A three-helix minibinder against an iron-containing redox enzyme family protein from Geodermatophilaceae

The binder covers a largely helical surface of this Geodermatophilaceae protein, where a strip of nonpolar side chains is bordered by arginines and other polar residues. Structures and binding effects are all computed, and none is measured in an experiment.

Target sequence: MAPPSAGPTSSTTAESRRLRGILELALPVLLVQGRRLMGHPALRELYPRYLVLAHTKIRASVPLMETALAACRRLPDDPVAVLLADYLEHHVPEERGHDEWLLADLAAVGVAAEEVRAVVPSPSVAALVGAQYYWVQHVHPVGLLGYIGLLEGYPPAPEEIERMRTATGYGAEAFRTLLLHAELDPHHGAELDELLDALPLTDAQRNLVGLSAITSVQLAAAALQELLDRA

Starting binder: MEKEINKALREAIDLYKQIDFNDPDNTIEILERIIALYEQAVKVFSDDDDDDDDDDDENEEIVEIFSEFIERLEDFLEETKAER

Folding the sequences together gives this model.
């Protein structure tokens, strides 16, 4: 057994297990909307709109993480912020450019990059991203891990992506970003789990991460529901 | 049927907002209520499903989602009780 001075490990649920439990409390809300999309009779018309929605979320990720990293660097005596900064310094470069990849997928379905960049995000996406900025800048940057946990912890299965491709009739170029995330996100989820299990979270920080996770699932589901309701 | 899914999901969202993640008794209470909501949703869809062939496939996938997550939530509930 490891020395007891290694931190609080003996009788408590690991923080990564706790975050996944929290996300999974709410996750059916989002997954039902995902199944409505995949089974929608107008999926060919909806898929470009779904990719635009996805772009409005993904393009916010690097700016959010850079803001969180800057916040961490202003807290050099905070052991949570120090560990989080190290994670973000590694993770930000890996996330850079994913919004550009998605623009290529969108071009394959006939949507011009300039049109996509000009889209004003929906109210639910604006709230999803805006809540993260508020918590990162005004409470603690660790709250962003609830958001990242959703985005990287539950990638779509490759067979689900193939069903969408078949149903829409679009070429493989329209699905490259989704497939890359399905391949990459299990590794990113494991890195997040390792970070969480090492973080000496305070009670307030633990509640913030949980609130961030639940809010992220709720607002991601609302964004998708809004798209589906307009169809 | 979609009305019953949406009702259960709205009620679950309201319960999620009441969780204090540092209070095991509160977490256990809310988990039990959410599990009951999802169990009720599964029961309603399982009982009503054979009157439309396209809706049957979609409903089966929704039941599978809820059933899988009921199992995961029961595991989390047991773990939370063991830590109390």
């Amino acid at each position: 057994m490891a020395p007891p001075s290694a931190g609080p490990t003996s009788s408590t649920t690991a923080e990564s297990r706790r975050l996944r439990g929290i996300l999974e409390l709410a996750l059916p809300v989002l997954l039902v909307q995902g199944r409505r999309l995949m089974g929608h009779p107008a999926l060919r018309e909806l898929y470009p709109r779904y990719l635009v929605l996805a772009h409005t979320k993904i393009r916010a990720s690097v700016p959010l993480m850079e803001t969180a990293l800057a916040a961490c660097r202003r807290l050099p005596d905070d052991p949570v912020a120090v560990l989080l900064a190290d994670y973000l310094e590694h993770h930000v470069p890996e996330e850079r450019g994913h919004d550009e990849w998605l623009l290529a997928d969108l071009a394959a379905v006939g949507v011009a990059a300039e049109e996509v960049r000009a889209v004003v995000p929906s109210p639910s996406v604006a709230a999803l991203v805006g809540a993260q900025y508020y918590w990162v800048q005004h409470v603690h940057p660790v709250g962003l891990l609830g958001y990242i946990g959703l985005l990287e912890g539950y990638p779509p299965a490759p067979e689900e992506i193939e069903r969408m491709r078949t149903a829409t009739g679009y070429g493989a170029e329209a699905f490259r970003t989704l497939l890359l995330h399905a391949e990459l996100d299990p590794h990113h989820g494991a890195e997040l789990d390792e970070l969480l299990d090492a973080l000496p979270l305070t009670d307030a920080q633990r509640n913030l991460v949980g609130l961030s996770a639940i809010t992220s699932v709720q607002l991601a589901a609302a964004a998708l529901q809004e798209l589906l309701d307009r169809a | 049927m979609e009305k019953e899914i949406n009702k259960a999901l709205r009620e679950a969202i309201d319960l999620y907002k009441q969780i204090d993640f540092n209070d095991p008794d509160n977490t256990i209470e809310i988990l039990e209520r959410i599990i009951a909501l999802y169990e009720q949703a599964v029961k309603v869809f399982s009982d009503d499903d054979d009157d439309d062939d396209d809706d049957d496939d979609e409903n089966e996938e929704i039941v599978e989602i809820f059933s899988e997550f009921i199992e995961r939530l029961e595991d989390f509930l047991e773990e939370t009780k063991a830590e109390r």

The starting binder lays helices 1 and 3 along target Leu25, Pro28, Val29 and Val32, while the loop after helix 1 reaches target Asp203, Arg206 and Asn207. Each step mutates the parent sequence, meaning the best binder so far, and is compared with it.

Step 1. Phe21His, Ile34Val and Glu83Leu together are predicted to improve binding greatly. In the loop, His21 gives up the contact of Phe with target Ile214 but hydrogen-bonds to Arg18 and reaches Arg206, so a polar ring may suit this charged edge. Val34 in helix 2 no longer reaches target Leu25, and Leu83 keeps a contact with target Thr12 but loses the hydrogen bonds to Thr13. The pose shifts, and this triple mutant becomes the parent sequence.

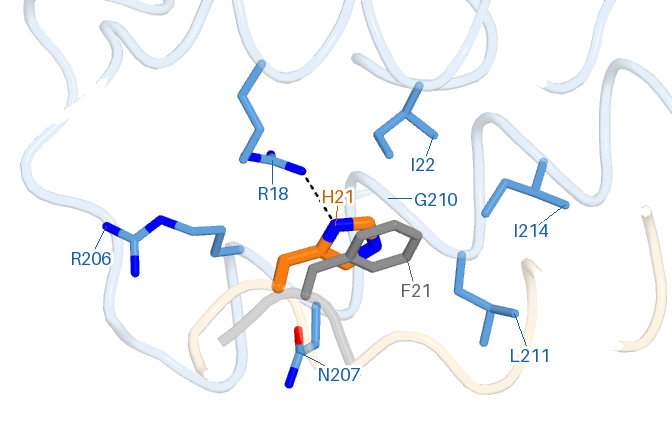
Phe21His near target Arg18, Ile22 and Asn207, with the old side chain gray, the new one orange and target residues blue. Only one of the repeated predictions is pictured each time, with dashes for its possible hydrogen bonds; only those that persist from model to model count as bonds in the text.

Step 2. With Asn22Asp, Leu73Phe and Glu79Ile, computed binding goes down sharply. Asn22 hydrogen-bonds to target Arg206 and the backbone of Asp203, whereas Asp22, lacking the amide donor, has no lasting contact. Ile79 forfeits the salt bridge to target Arg17. Phe73 adds target Gly21 and Glu24 to its contacts, but in a different pose. The parent sequence stays.

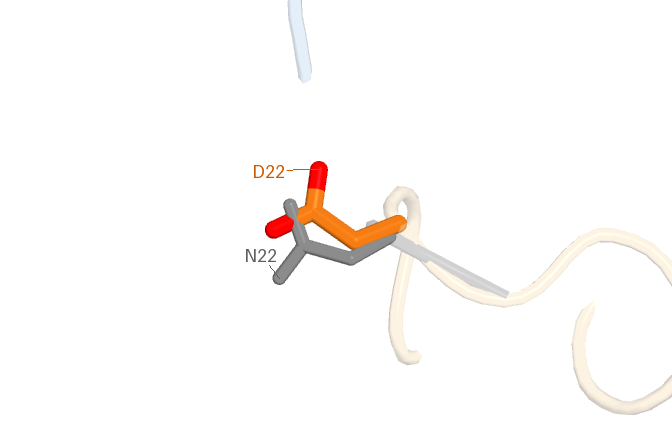
Asn22Asp, with the old binder laid onto the new pose and no target residue near enough to draw.

Step 3. Tyr16Trp with Asp20Thr is predicted to impair binding. In helix 1, Trp16 retains target Leu25, Ala26 and Ile214 as neighbors but loses the hydrogen bond to the Leu25 backbone. Thr20 drops the bond to target Asn207, and in the shifted pose binder Asn22 releases Arg206, suggesting a loosened loop. Neither mutation is kept.

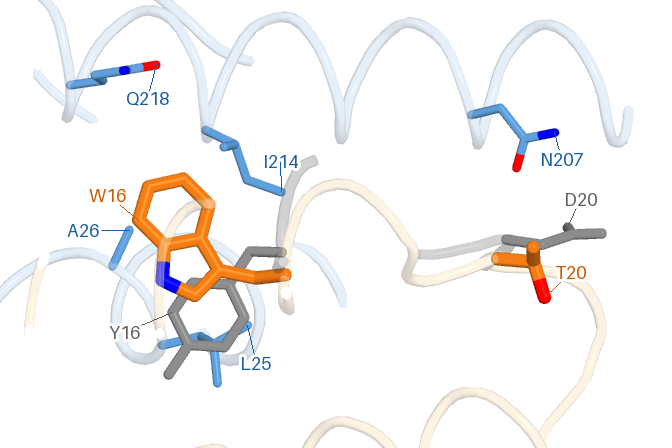
Tyr16Trp and Asp20Thr with target Leu25, Ala26, Asn207 and Ile214.

Step 4. His21Leu, Phe69Tyr, Phe76Asn and Ala82Pro bring a large drop in computed binding. Leu21 loses target Arg206, Asn207 and Gly210, and the small, polar Asn76 uncovers target Ile22 and Leu25. Tyr69 widens its contacts around target Pro28. Position 82 stays off the interface, although proline could disturb helix 3. All are discarded.

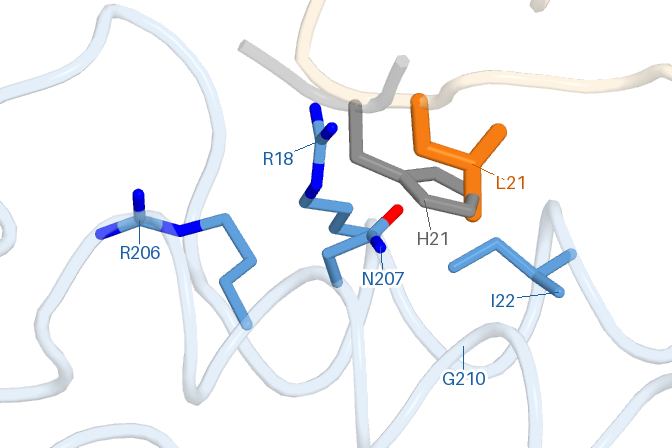
His21Leu beside target Arg18, Ile22, Arg206, Asn207 and Gly210.

Step 5. Lys17Trp, Asn22Tyr and Ile65Asp are predicted to impair binding strongly. Trp17 gains target Ile214 but loses the hydrogen bond to Gln218. Tyr22 bonds to target Asp203 without holding Arg206. Asp65 forms a salt bridge with target Arg35, yet this does not rescue the shifted complex, and the set is dropped.

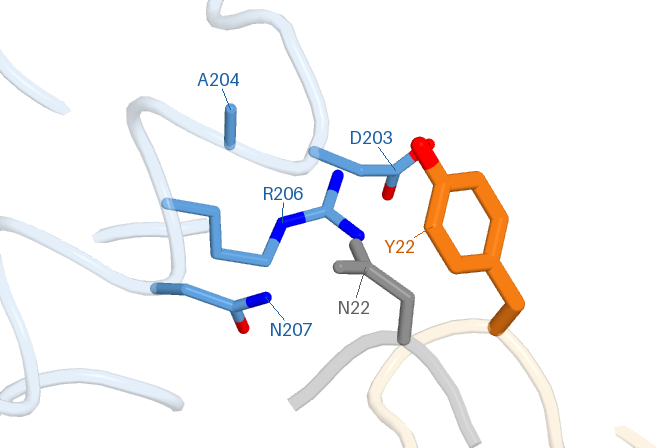
Asn22Tyr beside target Asp203, Arg206 and Asn207.

Step 6. Computed binding goes down steeply with Tyr16Leu, Glu61Asn and Glu79Val. Leu16 keeps the nonpolar contacts of Tyr without its hydrogen bond. Neutral Asn61 and Val79 remove the helix 3 salt bridges to target Arg35 and Arg17, a plausible cost on this arginine-lined surface. The parent sequence is retained.

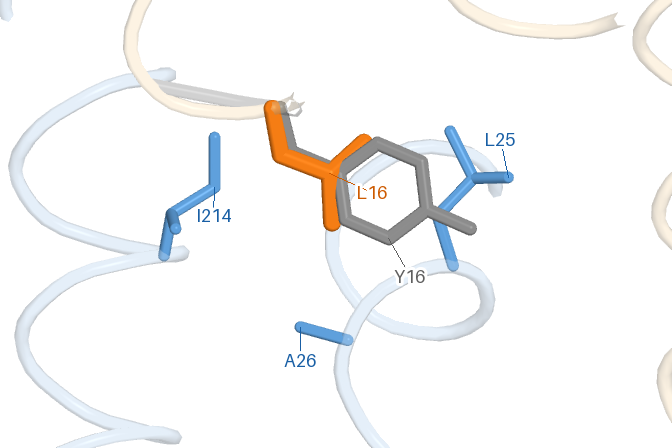
Tyr16Leu against target Leu25, Ala26 and Ile214.

Step 7. Leu9Phe, Asp14Ala and Phe69Tyr are predicted to impair binding severely. Leu9 spans target Pro28, Val29 and Val32, but Phe9 meets only Val29 as the pose shifts, perhaps because the rigid ring fits poorly. Ala14 loses a marginal contact with target Gln218, while Tyr69 again adds target Glu24, Leu27 and Leu31. None is carried forward.

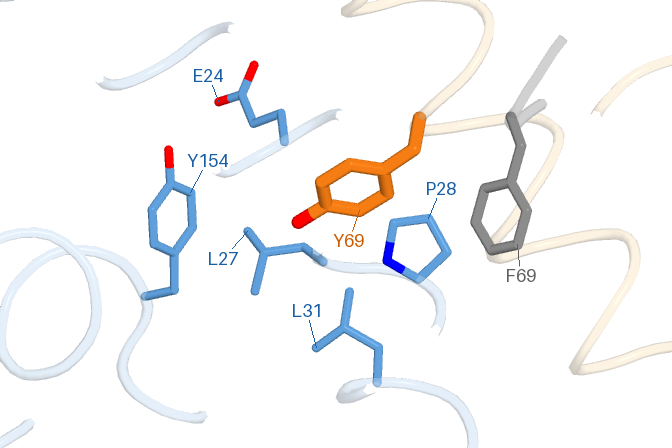
Phe69Tyr among target Glu24, Leu27, Pro28 and Leu31.

Step 8. Tyr16Phe and Phe76Leu make computed binding go down. Phe16 preserves the packing of Tyr but has no hydroxyl to offer the target Leu25 backbone. Leu76 holds only target Leu25, giving up Gly21 and Ile22, which suggests that a broad ring better covers the flat patch around the glycine. Both are set aside.

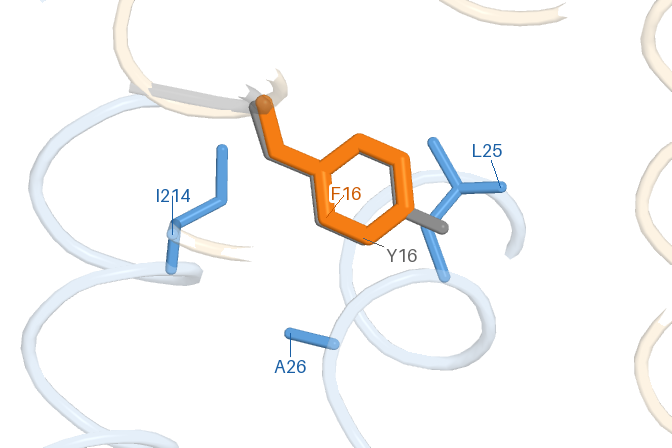
Tyr16Phe against target Leu25, Ala26 and Ile214.

Step 9. Tyr16Trp with Ala82Gln is predicted to impair binding greatly. Here the indole lies toward target Gly21 and Ile22, leaving Ala26 and Ile214, while binder Leu9 and Ile13 lose target Val32 and Val29, respectively. Because neither residue at position 82 holds the target, the bulk of Trp is the likelier cause. The parent sequence stands.

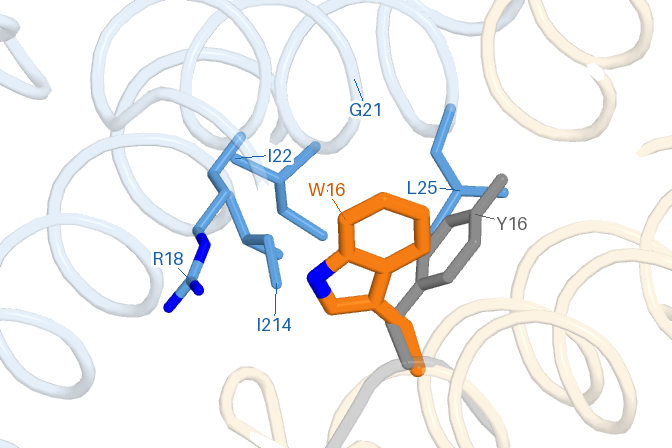
Tyr16Trp near target Gly21, Ile22, Leu25 and Ile214, with the old binder laid onto the new pose.

Step 10. For Ile13Ala, Phe69Ile and Phe76Met, computed binding goes down. Ala13 keeps target Gln218 but no longer reaches Ala26, Val29 or Ile214, probably leaving a gap beneath helix 1. Ile69 still meets target Pro28, and Met76 loses target Ile22. The set is not adopted.

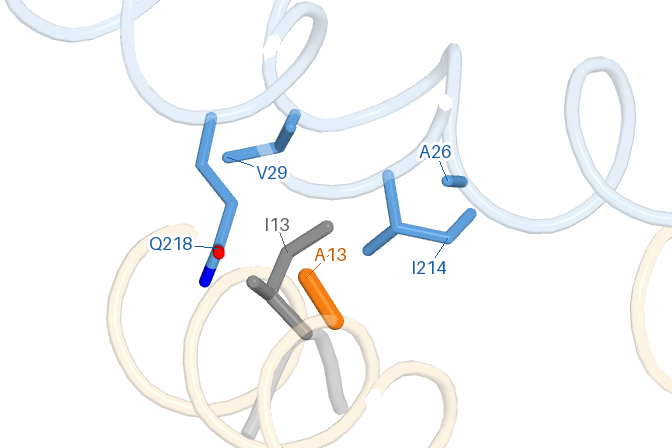
Ile13Ala facing target Ala26, Val29, Ile214 and Gln218.

Step 11. Asn6Leu, Leu9Lys, Asp14Glu and Glu79Asp are predicted to impair binding substantially. Leu6 picks up target Val29, but Lys9 brings a charge to the nonpolar strip and moves from target Pro28 and Val32 toward Leu25 and Ala26. Binder Ile13 loses most of its partners as the pose shifts. Glu14 makes no stable contact, and Asp79 preserves the bridge to target Arg17. All are rejected.

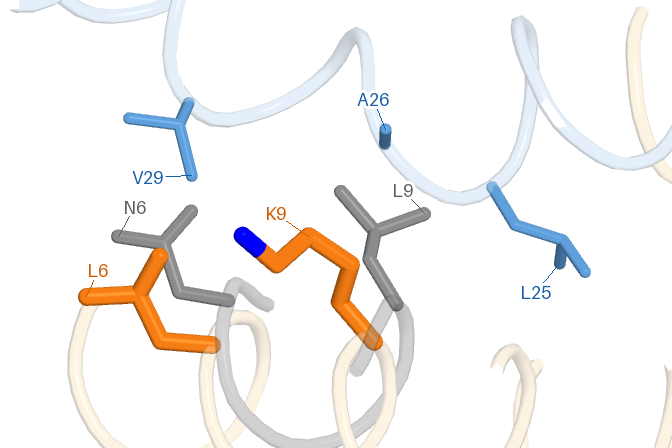
Leu9Lys and Asn6Leu near target Leu25, Ala26 and Val29, with the old binder laid onto the new pose.

Step 12. With Asn22Tyr, Phe69Ile, Arg72Tyr and Phe76Ile, computed binding goes down heavily. The mutations remove the loop's hydrogen-bonding amide, two rings that rest on the target, and an arginine that grazes target Leu25. The variant cannot be placed reliably, so no new contacts explain the result, and it is dropped.

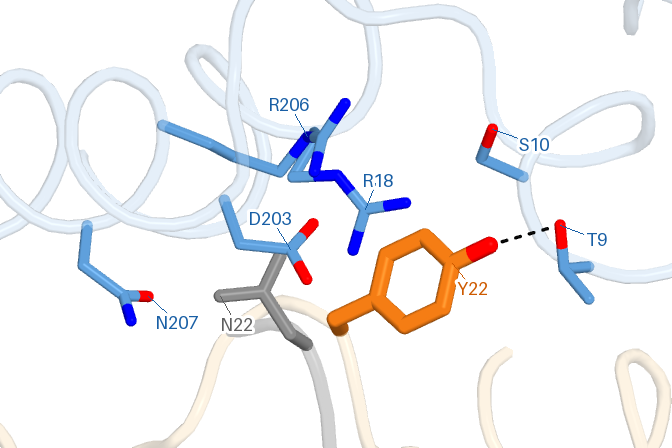
Asn22Tyr with target Arg18, Asp203, Arg206 and Asn207.

Step 13. Leu9Ile, Asp20Ser and His21Phe are predicted to impair binding. Ile9 retains only target Val29, suggesting that shape matters as well as nonpolar character, and Ser20 loses the hydrogen bond to target Asn207. The restored Phe21 reaches target Leu211 and Ile214 but bonds to Arg18 only through backbone. The pose shifts, and the parent sequence is unchanged.

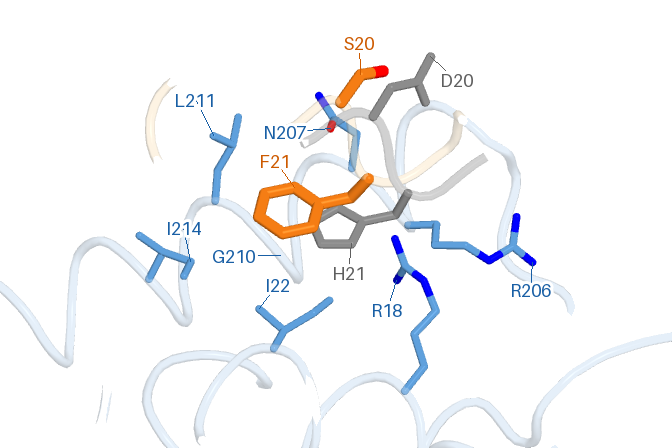
His21Phe and Asp20Ser near target Arg18, Asn207, Leu211 and Ile214.

Step 14. A large fall in computed binding follows Asn22Ala, Glu61Lys, Arg72His and Leu83Ala. Ala22 touches target Asp203 without hydrogen-bonding, and Lys61 replaces the salt bridge to target Arg35 with a pairing of like charges. Ala83 only brushes target Thr12 and Thr13. A new hydrogen bond from His72 to target Glu24 does not compensate, and none is kept.

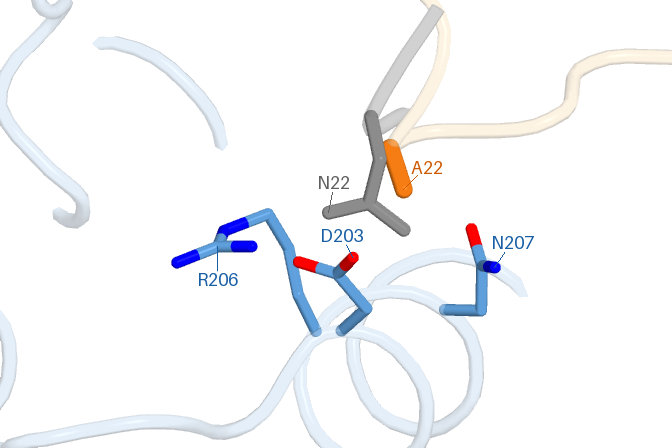
Asn22Ala beside target Asp203, Arg206 and Asn207.

Step 15. Tyr16Leu, Ile65Glu and Phe69Val are predicted to impair binding. Leu16 again packs without a hydrogen bond, and Val69 keeps target Pro28. Glu65, like Asp65, pairs with target Arg35 in a losing variant, hinting that charge is not what this position needs. The parent sequence remains.

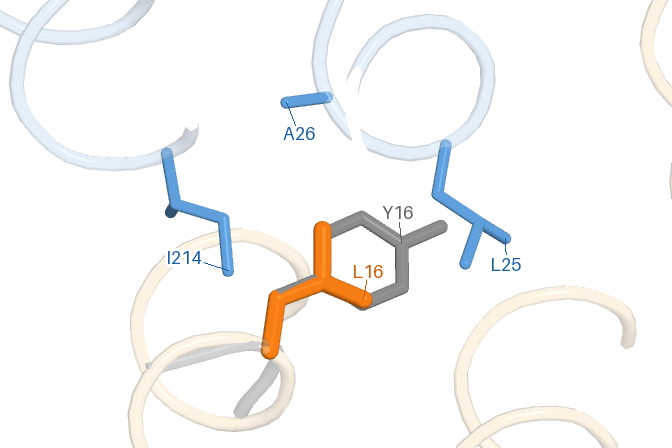
Tyr16Leu with target Leu25, Ala26 and Ile214.

Step 16. Asp20Thr, Asn22Tyr and Leu73Val make computed binding go down markedly. Val73 still contacts target Leu25, but the loop loses its side-chain hydrogen bonds to target Asp203, Arg206 and Asn207, which is the likelier cause. The mutations are discarded.

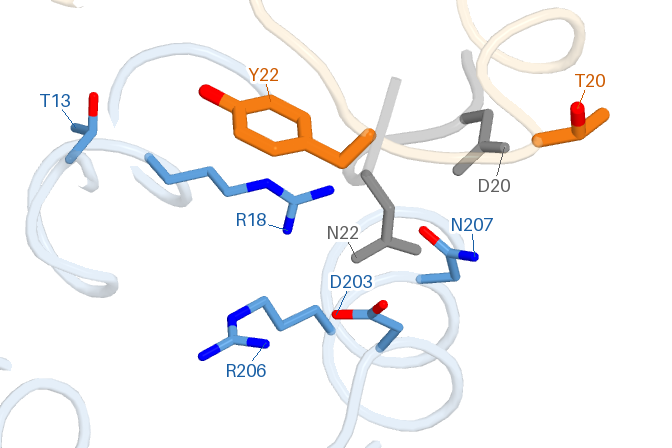
Asn22Tyr and Asp20Thr near target Arg18, Asp203, Arg206 and Asn207.

Step 17. Tyr16Met with Ile65Leu is predicted to improve binding. Met16 keeps target Leu25, Ala26 and Ile214 without the hydrogen bond, so that bond appears dispensable. Leu65 moves from target Arg35 onto Leu31 and Val32, a better chemical match. Helix 2 gains contacts with target Leu25, while binder Leu9 and Ile13 lose some of theirs. The pair, whose effects cannot be separated, enters the parent sequence.

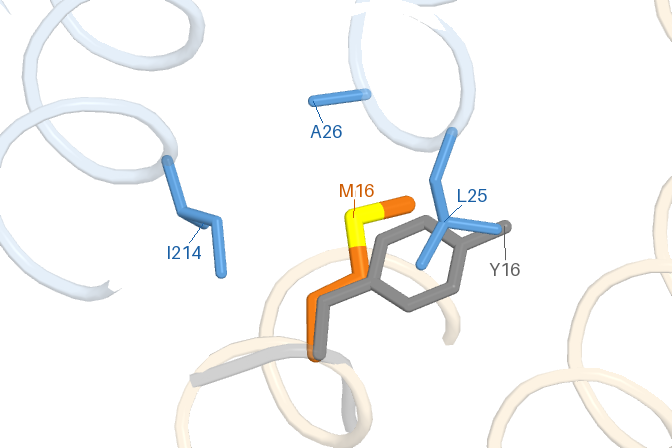
Tyr16Met against target Leu25, Ala26 and Ile214.

Step 18. Computed binding goes up with Ala8Leu, Glu58Leu, Phe66Leu and Leu73Asn. Leu58 lies against target Arg35 and Arg36, probably along their aliphatic stems, where Glu had no stable contact. Asn73 keeps target Leu25 and adds a hydrogen bond to the Glu24 backbone. Leu66 loosens the contacts with target Pro28 and Val32, and Leu8 stays off the interface. All are kept.

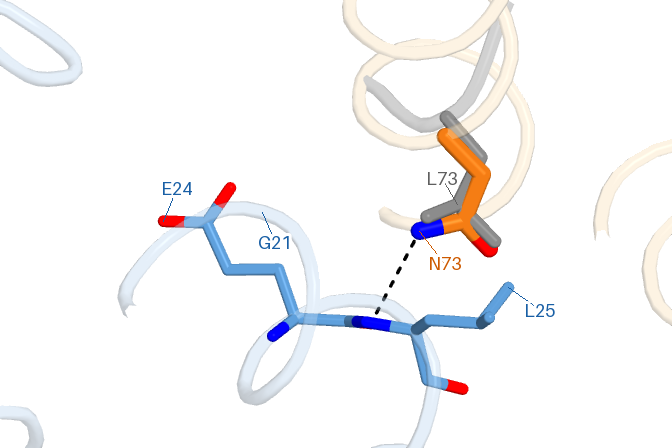
Leu73Asn beside target Gly21, Glu24 and Leu25.

The best design overall combines steps 1, 17 and 18. It has a confidently modelled interface and far better predicted binding than the starting binder.

Final binder: MEKEINKLLREAIDLMKQIDHNDPDNTIEILERVIALYEQAVKVFSDDDDDDDDDDDLNEEIVELLSEFIERNEDFLEETKALR

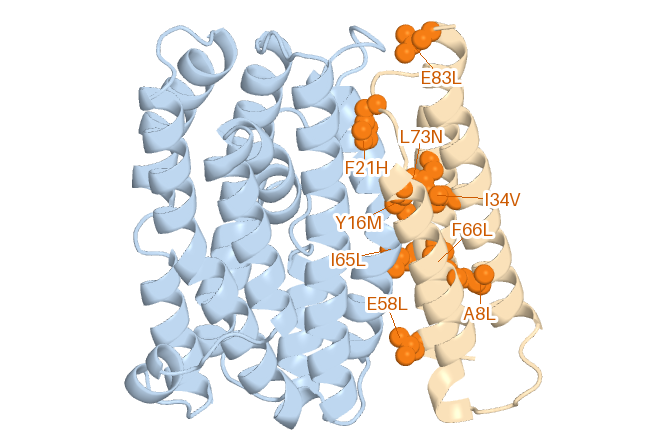
The final complex, with the target pale blue, the binder pale orange and side chains that differ from the start as orange spheres.

Because mutations come in groups, preferences at single positions are inferences. The predictions favor well-fitted nonpolar side chains over the target strip from Leu25 to Val32 and nearby Ile214: binder Leu9, Ile13, Met16 and Leu65, with Phe69 over target Pro28 and Phe76 over target Gly21. They favor a polar loop of Asp20, His21 and Asn22 against target Asp203, Arg206 and Asn207. Along helix 3, they favor Glu61 and Glu79 opposite target Arg35 and Arg17, Leu58 against the arginine stems, and Asn73 beside the target Glu24 backbone. They disfavor charge at binder positions 9 and 65, Trp at 16, smaller residues at 13 and 76, loss of acidity at 61 or 79, and every tested replacement of Asp20 or Asn22.